Biochemist: Let's begin with the two chains. The target is a DUF1934 domain-containing protein from Fructilactobacillus fructivorans, and its sequence, possibly a single domain of it, is: MGKDSIRLTRAGDNHLELHFKPNETIEDLYRTPYGNLKIGAHTTSIKQSKDAQTGLEIIEINYELYTNGQKVGDYRVKLQFKC
The starting binder is a nanobody, numbered straight along the chain: QVQLQESGGGLVQAGGSLRLSCAASGTLSRILAVGWYRQAPGKERELVAGILFDGRTGYADSVKSRFTISRDNAKNTVYLQMNSLKPEDTAVYYCAAPPFADLWSDYWGQGTQVTVSS

Predicted starting complex, target first:
């Protein structure tokens, strides 16, 4: 992905792929064995830092979710990885 | 943190009915989907019924027409009405919200035993 966007995917019986771009709402599909929901992820911030002691990269994404124009809630995900 | 709490299990004769409840503390209202699963001894856990945030539902073939899933939005509780129970329905029943209470973690209840005698 480009430096100004992040794609995060969870696979399994319930499939979710979200795209995060600061201050944008991007629609995606939440797929389950009993139906699919069209969802929108509105990204409010993406913060990146590095832990100097471990060398791990840390990305914190804050976002809101919507379905059918209805806000589902406010969310945060924190990712840690080694570059 | 979200905790899921099942209730309503018990012992019932074949042909009988039970209603299971799944209530969550915390942020259950932010959950896009809730499912009921069951696991009999020596078998894999299987999806029984699910309900989406928009109210759509789905059922395993083995329970269609006998089980009904519903949601009470005011109480943030999901129910499983089980009618015409059979001994084959004997299992521990779990309420689960995979994958989204914080979107990337699964949340499961502790389970409630349902035993159907012939």
Where does the one sit on the other?

Structural biologist: On a patch of strands with loops at its edge. The strands offer the target's L8, L16, L18, F20, L37, I39, L65, V72 and V77, which are greasy, with the charged R10 among them. The loops add D13, N14, P33, Y34 and G35. In the starting design, W104 in CDR3 lies over L8, T9, R10, L16, L18 and V77, and bonds to Y63. Nearby, the binder's L103 meets Y63, L65 and Y75, while D106 forms a salt bridge with R10. From CDR1, L32 touches Y30, L37 and V72. From CDR2, R56 hydrogen-bonds to the backbone of N36. All of this, structures and outcomes alike, is computed; nothing has been tested at the bench.

Biochemist: Take G35D in CDR1 first. How does it alter the way the binder recognises the target?

Structural biologist: Predicted recognition is essentially unchanged, so the template stays as it was. G35 only grazes the target's Y34. D35 hydrogen-bonds to N14 and Y34, and the binder's Y37 picks up a bond to D13. Against that, A33 loses its contact with Y34, and L103 lets go of Y75. My inference is that the new polar contacts are offset by the packing given up.

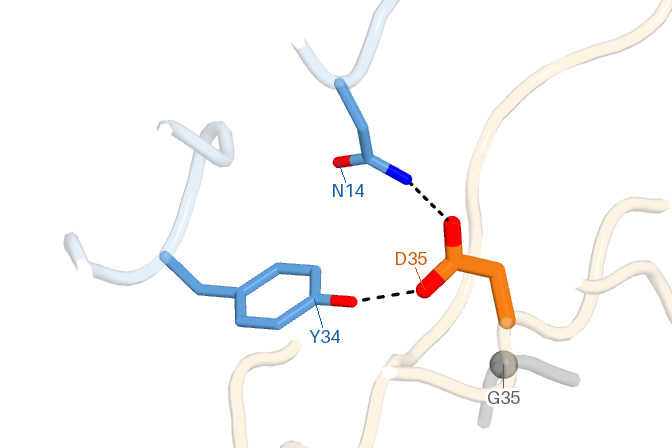
Close-up of G35D, with the old side chain in gray, the new one in orange and the target's N14 and Y34 in blue. Dashes in these pictures mark polar contacts in a single prediction; the description keeps to bonds found in a majority of the models.

Biochemist: Next door in CDR1, what would you expect if V34F were applied to the template?

Structural biologist: Expect roughly unchanged binding, so V34F is not carried forward. V34 makes only a light contact with the target's Y34, and F34 makes no lasting one. A larger aromatic side chain probably brings little here because it doesn't settle against the target.

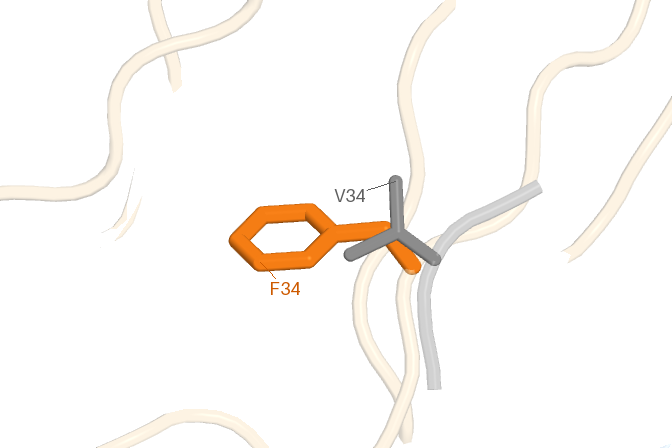
Close-up of V34F, where no target residue is close enough to be drawn.

Biochemist: Now two CDR2 glycines together, G50W/G58Y. For my report I need a short answer: what is the expected effect on binding?

Structural biologist: It is expected to diminish binding, and the template stands. Both glycines lie lightly against the target's Y34. With two large aromatic side chains in their place, the model gives no binding arrangement reliable enough to read contacts from. Crowding beside Y34 is a reasonable suspicion, but the trial can't say which substitution is responsible.

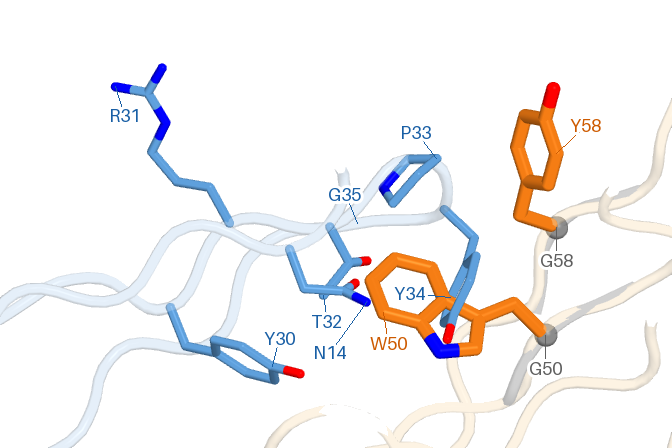
Close-up of G50W/G58Y laid onto the earlier design's pose, with the target's N14, Y30, R31, T32, P33, Y34 and G35.

Biochemist: Evaluate L32Y/L103P, one substitution in CDR1 and one in CDR3: better binder, worse binder or equivalent?

Structural biologist: A worse binder, by prediction, so neither is kept. In the template, L32 covers the target's Y30, L37 and V72, and L103 covers Y63, L65 and Y75. The variant's own contacts can't be read with any confidence. Tyrosine brings a polar hydroxyl to a greasy area, and proline is a smaller, stiffer residue than leucine. Either could hurt, and the pair leaves them unseparated.

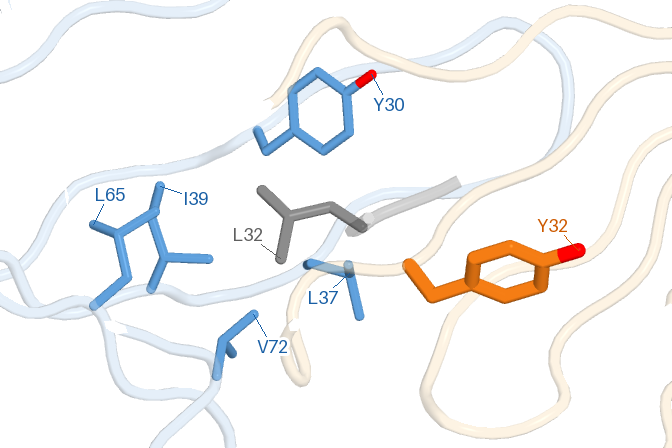
Close-up of L32Y from the L32Y/L103P trial, laid onto the earlier design's pose, with the target's Y30, L37, I39, L65 and V72.

Biochemist: Staying in CDR3, what is the net effect on binding when the template is altered to give P98I?

Structural biologist: A net gain in predicted binding, and P98I becomes part of the template. P98 merely brushes the target's Y30, whereas I98 rests against N14. Elsewhere, F100 gains L65 and V72, and F53 gains L37 while losing Q70. L32 gives up V72, and A33 gives up Y34. Isoleucine probably helps by offering a larger greasy side chain at the edge of the site.

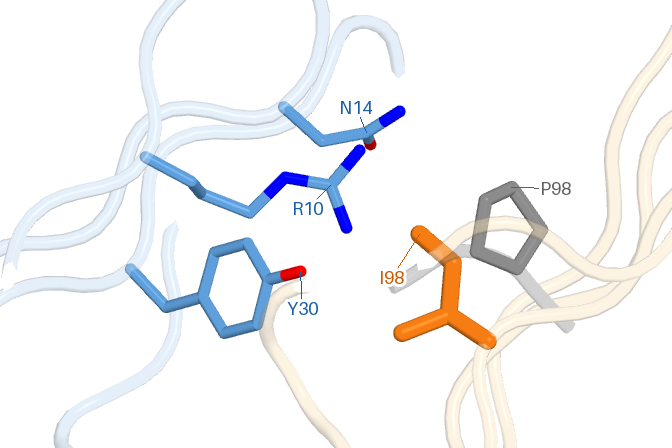
Close-up of P98I, with the target's R10, N14 and Y30.

Biochemist: With I98 in place, does A33D/G58A favour binding or disfavour it?

Structural biologist: Neither, it seems, on the predictions, and the template is kept. A33 has no lasting contact in this template. D33 hydrogen-bonds to the target's N14, Y30 and Y34, and A58 lies against P33 and Y34, where G58 had only a light touch. But L32 loses L37, and L47 loses Y34. The gains may be cancelled by those losses; the separate effects remain unknown.

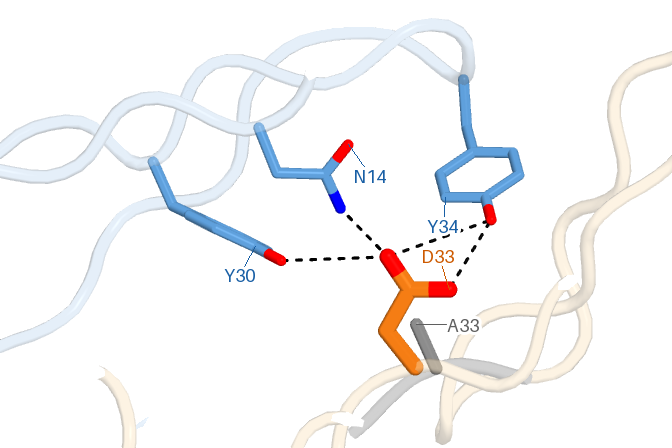
Close-up of A33D from the A33D/G58A trial, with the target's N14, Y30 and Y34.

Biochemist: How does G58E/D106E alter the way the binder recognises the target?

Structural biologist: The model sees no real change in recognition, so both residues revert. E58 packs against the target's Y34. D106 has a salt bridge with R10; E106, with the same charge on a longer side chain, hydrogen-bonds to Y34 instead. I98 also loses N14, while A33 and Y37 gain contact with Y34. The extra contacts with Y34 may make up for the lost salt bridge, though the pairing prevents a firm reading.

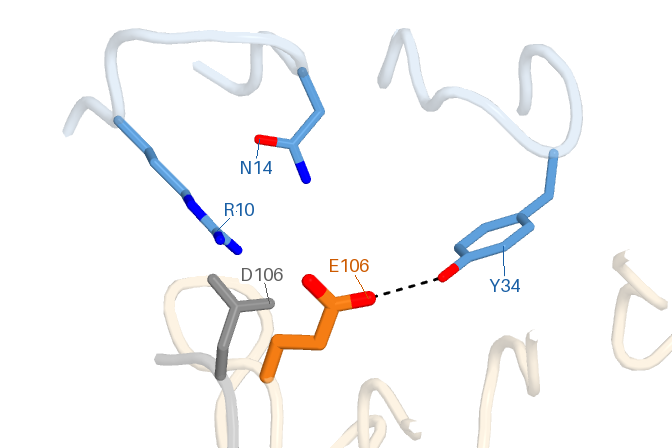
Close-up of D106E from the G58E/D106E trial, with the target's R10, N14 and Y34.

Biochemist: Back to position 98. What would you expect if I98V were applied to the template?

Structural biologist: Expect about the same binding, so I98 stays. V98 exchanges the packing on the target's N14 for light touches on R10, N14 and Y30, and L32 loses L37. Valine is only slightly smaller and just as greasy, which probably explains why so little changes.

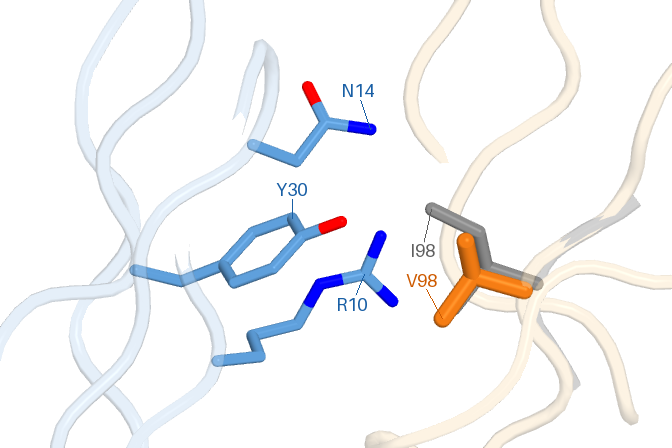
Close-up of I98V, with the target's R10, N14 and Y30.

Biochemist: And W104R, at the centre of CDR3? A short answer for the report, please: what is the expected effect?

Structural biologist: It is expected to diminish binding, and W104 is retained. In this template W104 spans the target's L8, R10, L16, L18, F20 and V77, while R104 keeps only L8. New contacts from I98 to R10 and from L103 to L18 don't rescue it. The likely reason is that a positive charge suits neither a greasy patch nor a neighbour like R10.

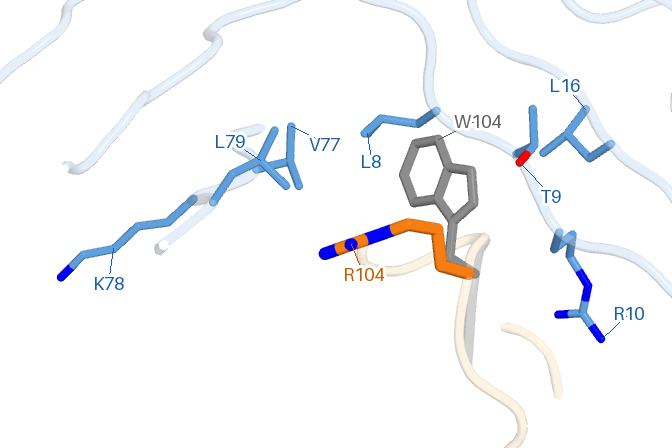
Close-up of W104R, with the target's L8, T9, R10, L16, V77, K78 and L79.

Biochemist: Evaluate L32F in CDR1: better, worse or equivalent?

Structural biologist: A better binder, according to the model, and F32 joins I98 in the template. The contacts don't make the reason obvious. L32 touches the target's Y30 and L37, but F32 holds only L37. I98 gains R10, while L47 loses P33 and Y34. A larger, wholly greasy ring plausibly suits the neighbourhood of L37, but that is an inference from chemistry, not from a longer contact list.

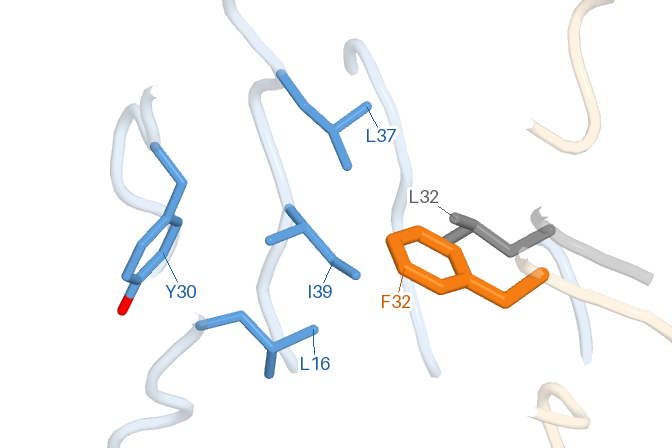
Close-up of L32F, with the target's L16, Y30, L37 and I39.

Biochemist: What is the net effect on binding when this template is altered to give A33N/D102N?

Structural biologist: A large net loss in predicted binding, so neither asparagine is carried forward. N33 actually gains hydrogen bonds to the target's N14 and Y30, and position 102 has no lasting contact before or after. W104 does lose its bond to the backbone of L8, and A101 loses Y75. Even so, the contacts don't account for a fall of this size, and I can't assign it to either substitution.

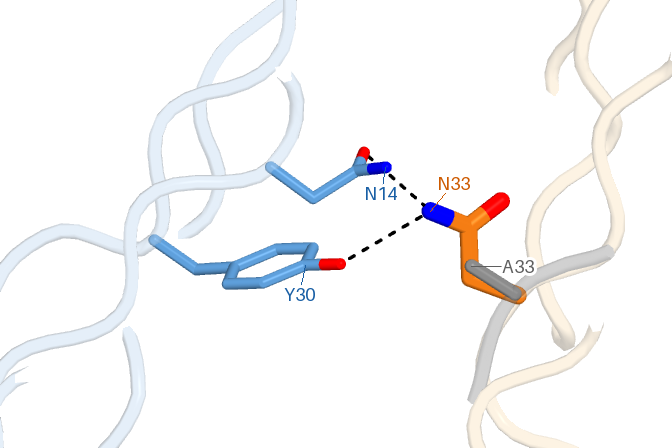
Close-up of A33N from the A33N/D102N trial, with the target's N14 and Y30.

Biochemist: Does R56A/W104T favour binding or disfavour it?

Structural biologist: It strongly disfavours it, by prediction, and both original residues stay. R56 hydrogen-bonds to the backbone of the target's N36, and A56 has no lasting contact. W104 bonds to the backbone of L8 and covers L8, T9, R10, L18, F20 and V77; T104 reaches only L8 and R10. Threonine is probably too small to cover the patch, though losing R56 may contribute as well.

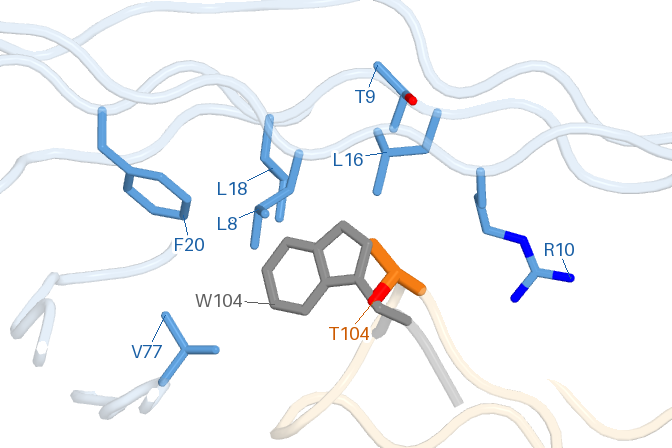
Close-up of W104T from the R56A/W104T trial, with the target's L8, T9, R10, L16, L18, F20 and V77.

Biochemist: How does I98R alter the way the binder recognises the target?

Structural biologist: Predicted recognition worsens greatly, and I98 remains. R98 still packs against the target's R10 and N14, just as I98 does, so contact alone isn't the issue. The plain suspect is charge, since two arginines now sit close together and should repel. L103 and W104 also lose their hydrogen bonds to R10 and L8.

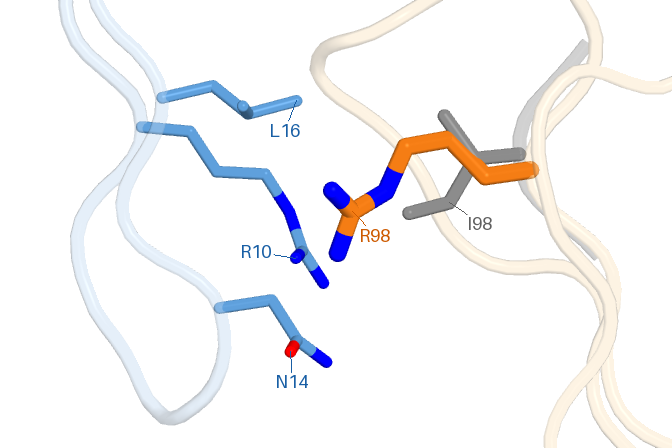
Close-up of I98R, with the target's R10, N14 and L16.

Biochemist: What would you expect from W104F?

Structural biologist: Expect binding to stay roughly level, so the template keeps its tryptophan. F104 loses the hydrogen bond to the backbone of the target's L8 and the packing on F20 and V77. It still covers L8, T9, R10 and L18. A large greasy ring seems to be enough to hold the predicted binding here.

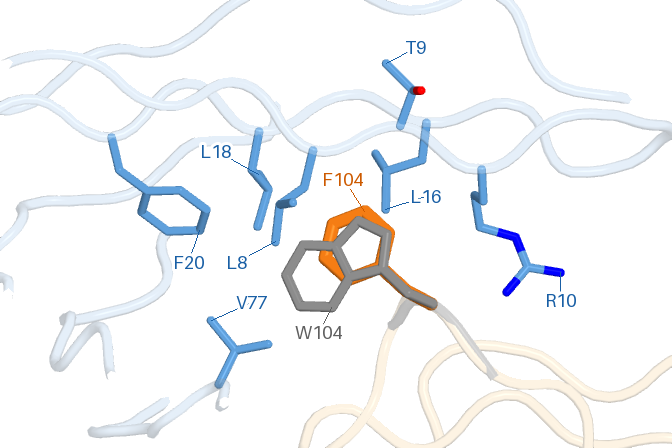
Close-up of W104F, with the target's L8, T9, R10, L16, L18, F20 and V77.

Biochemist: Then W104L, greasy but without a ring. What is the expected effect?

Structural biologist: It is expected to diminish binding, and W104 stays. L104 keeps only the target's L8 and R10. Small gains by F32 on Y30 and by L47 on P33 and Y34 don't compensate. Being greasy is apparently not sufficient; leucine probably lacks the breadth of an aromatic side chain.

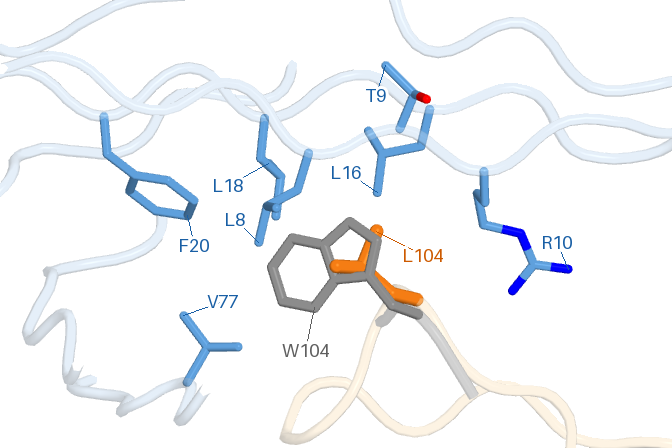
Close-up of W104L, with the target's L8, T9, R10, L16, L18, F20 and V77.

Biochemist: Evaluate V34I/G58A, which pairs CDR1 with CDR2: better binder, worse binder or equivalent?

Structural biologist: A better binder, the model suggests, and both substitutions enter the template. Position 34 has no lasting target contact before or after. A58 packs on the target's P33 and Y34, where G58 only touches them lightly. That small greasy contact may help, but the trial doesn't isolate it from V34I.

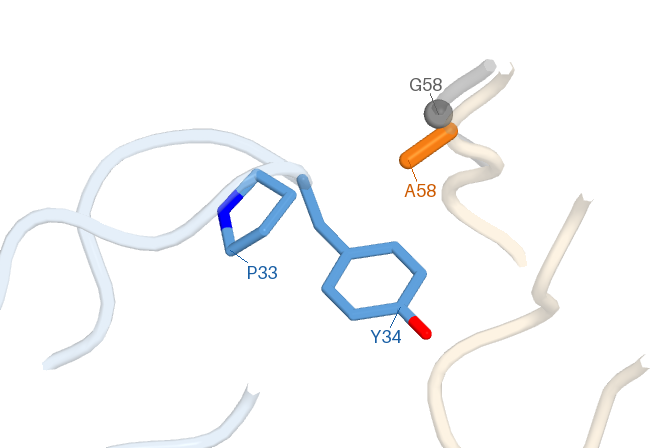
Close-up of G58A from the V34I/G58A trial, with the target's P33 and Y34.

Biochemist: So which design is the overall best?

Structural biologist: This one, carrying P98I, L32F, V34I and G58A. It is predicted to bind far better than the start, with moderate confidence in the modelled interface: QVQLQESGGGLVQAGGSLRLSCAASGTLSRIFAIGWYRQAPGKERELVAGILFDGRTAYADSVKSRFTISRDNAKNTVYLQMNSLKPEDTAVYYCAAIPFADLWSDYWGQGTQVTVSS

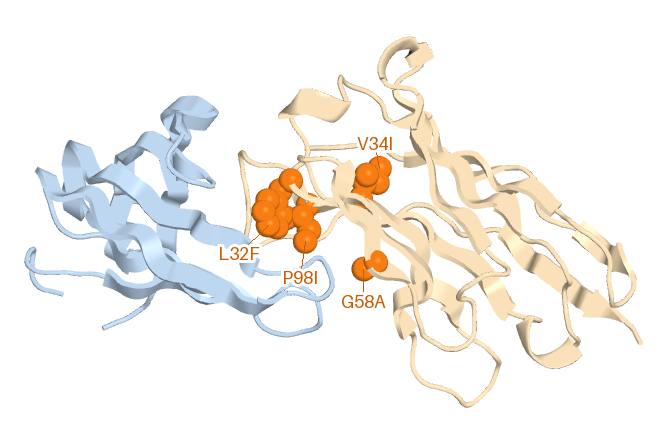
The whole final complex, with the target in pale blue, the binder in pale orange and the side chains that differ from the start as orange spheres.

Biochemist: What does this target want from a binder, then?

Structural biologist: Above all, the predictions favor a broad aromatic side chain at position 104, over the target's L8, R10 and L18. Tryptophan and phenylalanine rank level, leucine and arginine rank worse, and threonine falls far behind in a trial shared with R56A.

At 98, beside R10 and N14, they favor a branched greasy residue. Isoleucine and valine are equivalent, proline is weaker, and arginine should be avoided.

At 32, phenylalanine is preferred to leucine near L37. Tyrosine looks unpromising, but it was tried only alongside L103P. That same trial is the only evidence for keeping L103.

Biochemist: And the surrounding positions?

Structural biologist: Alanine at 58 suits the space by P33 and Y34, with the caveat that it gained only in company with V34I and ranked level beside A33D. Keeping R56 for its bond to N36 is sensible but not proven separately. An acid at 106 fits the positive R10. Aspartate makes the salt bridge, and glutamate held level in a paired trial.

More hydrogen bonds are no guarantee of a gain: G35D and A33D/G58A add them and stay level, while A33N/D102N adds them and falls far behind. The clearest thing to avoid is added positive charge near R10, at 98 or 104.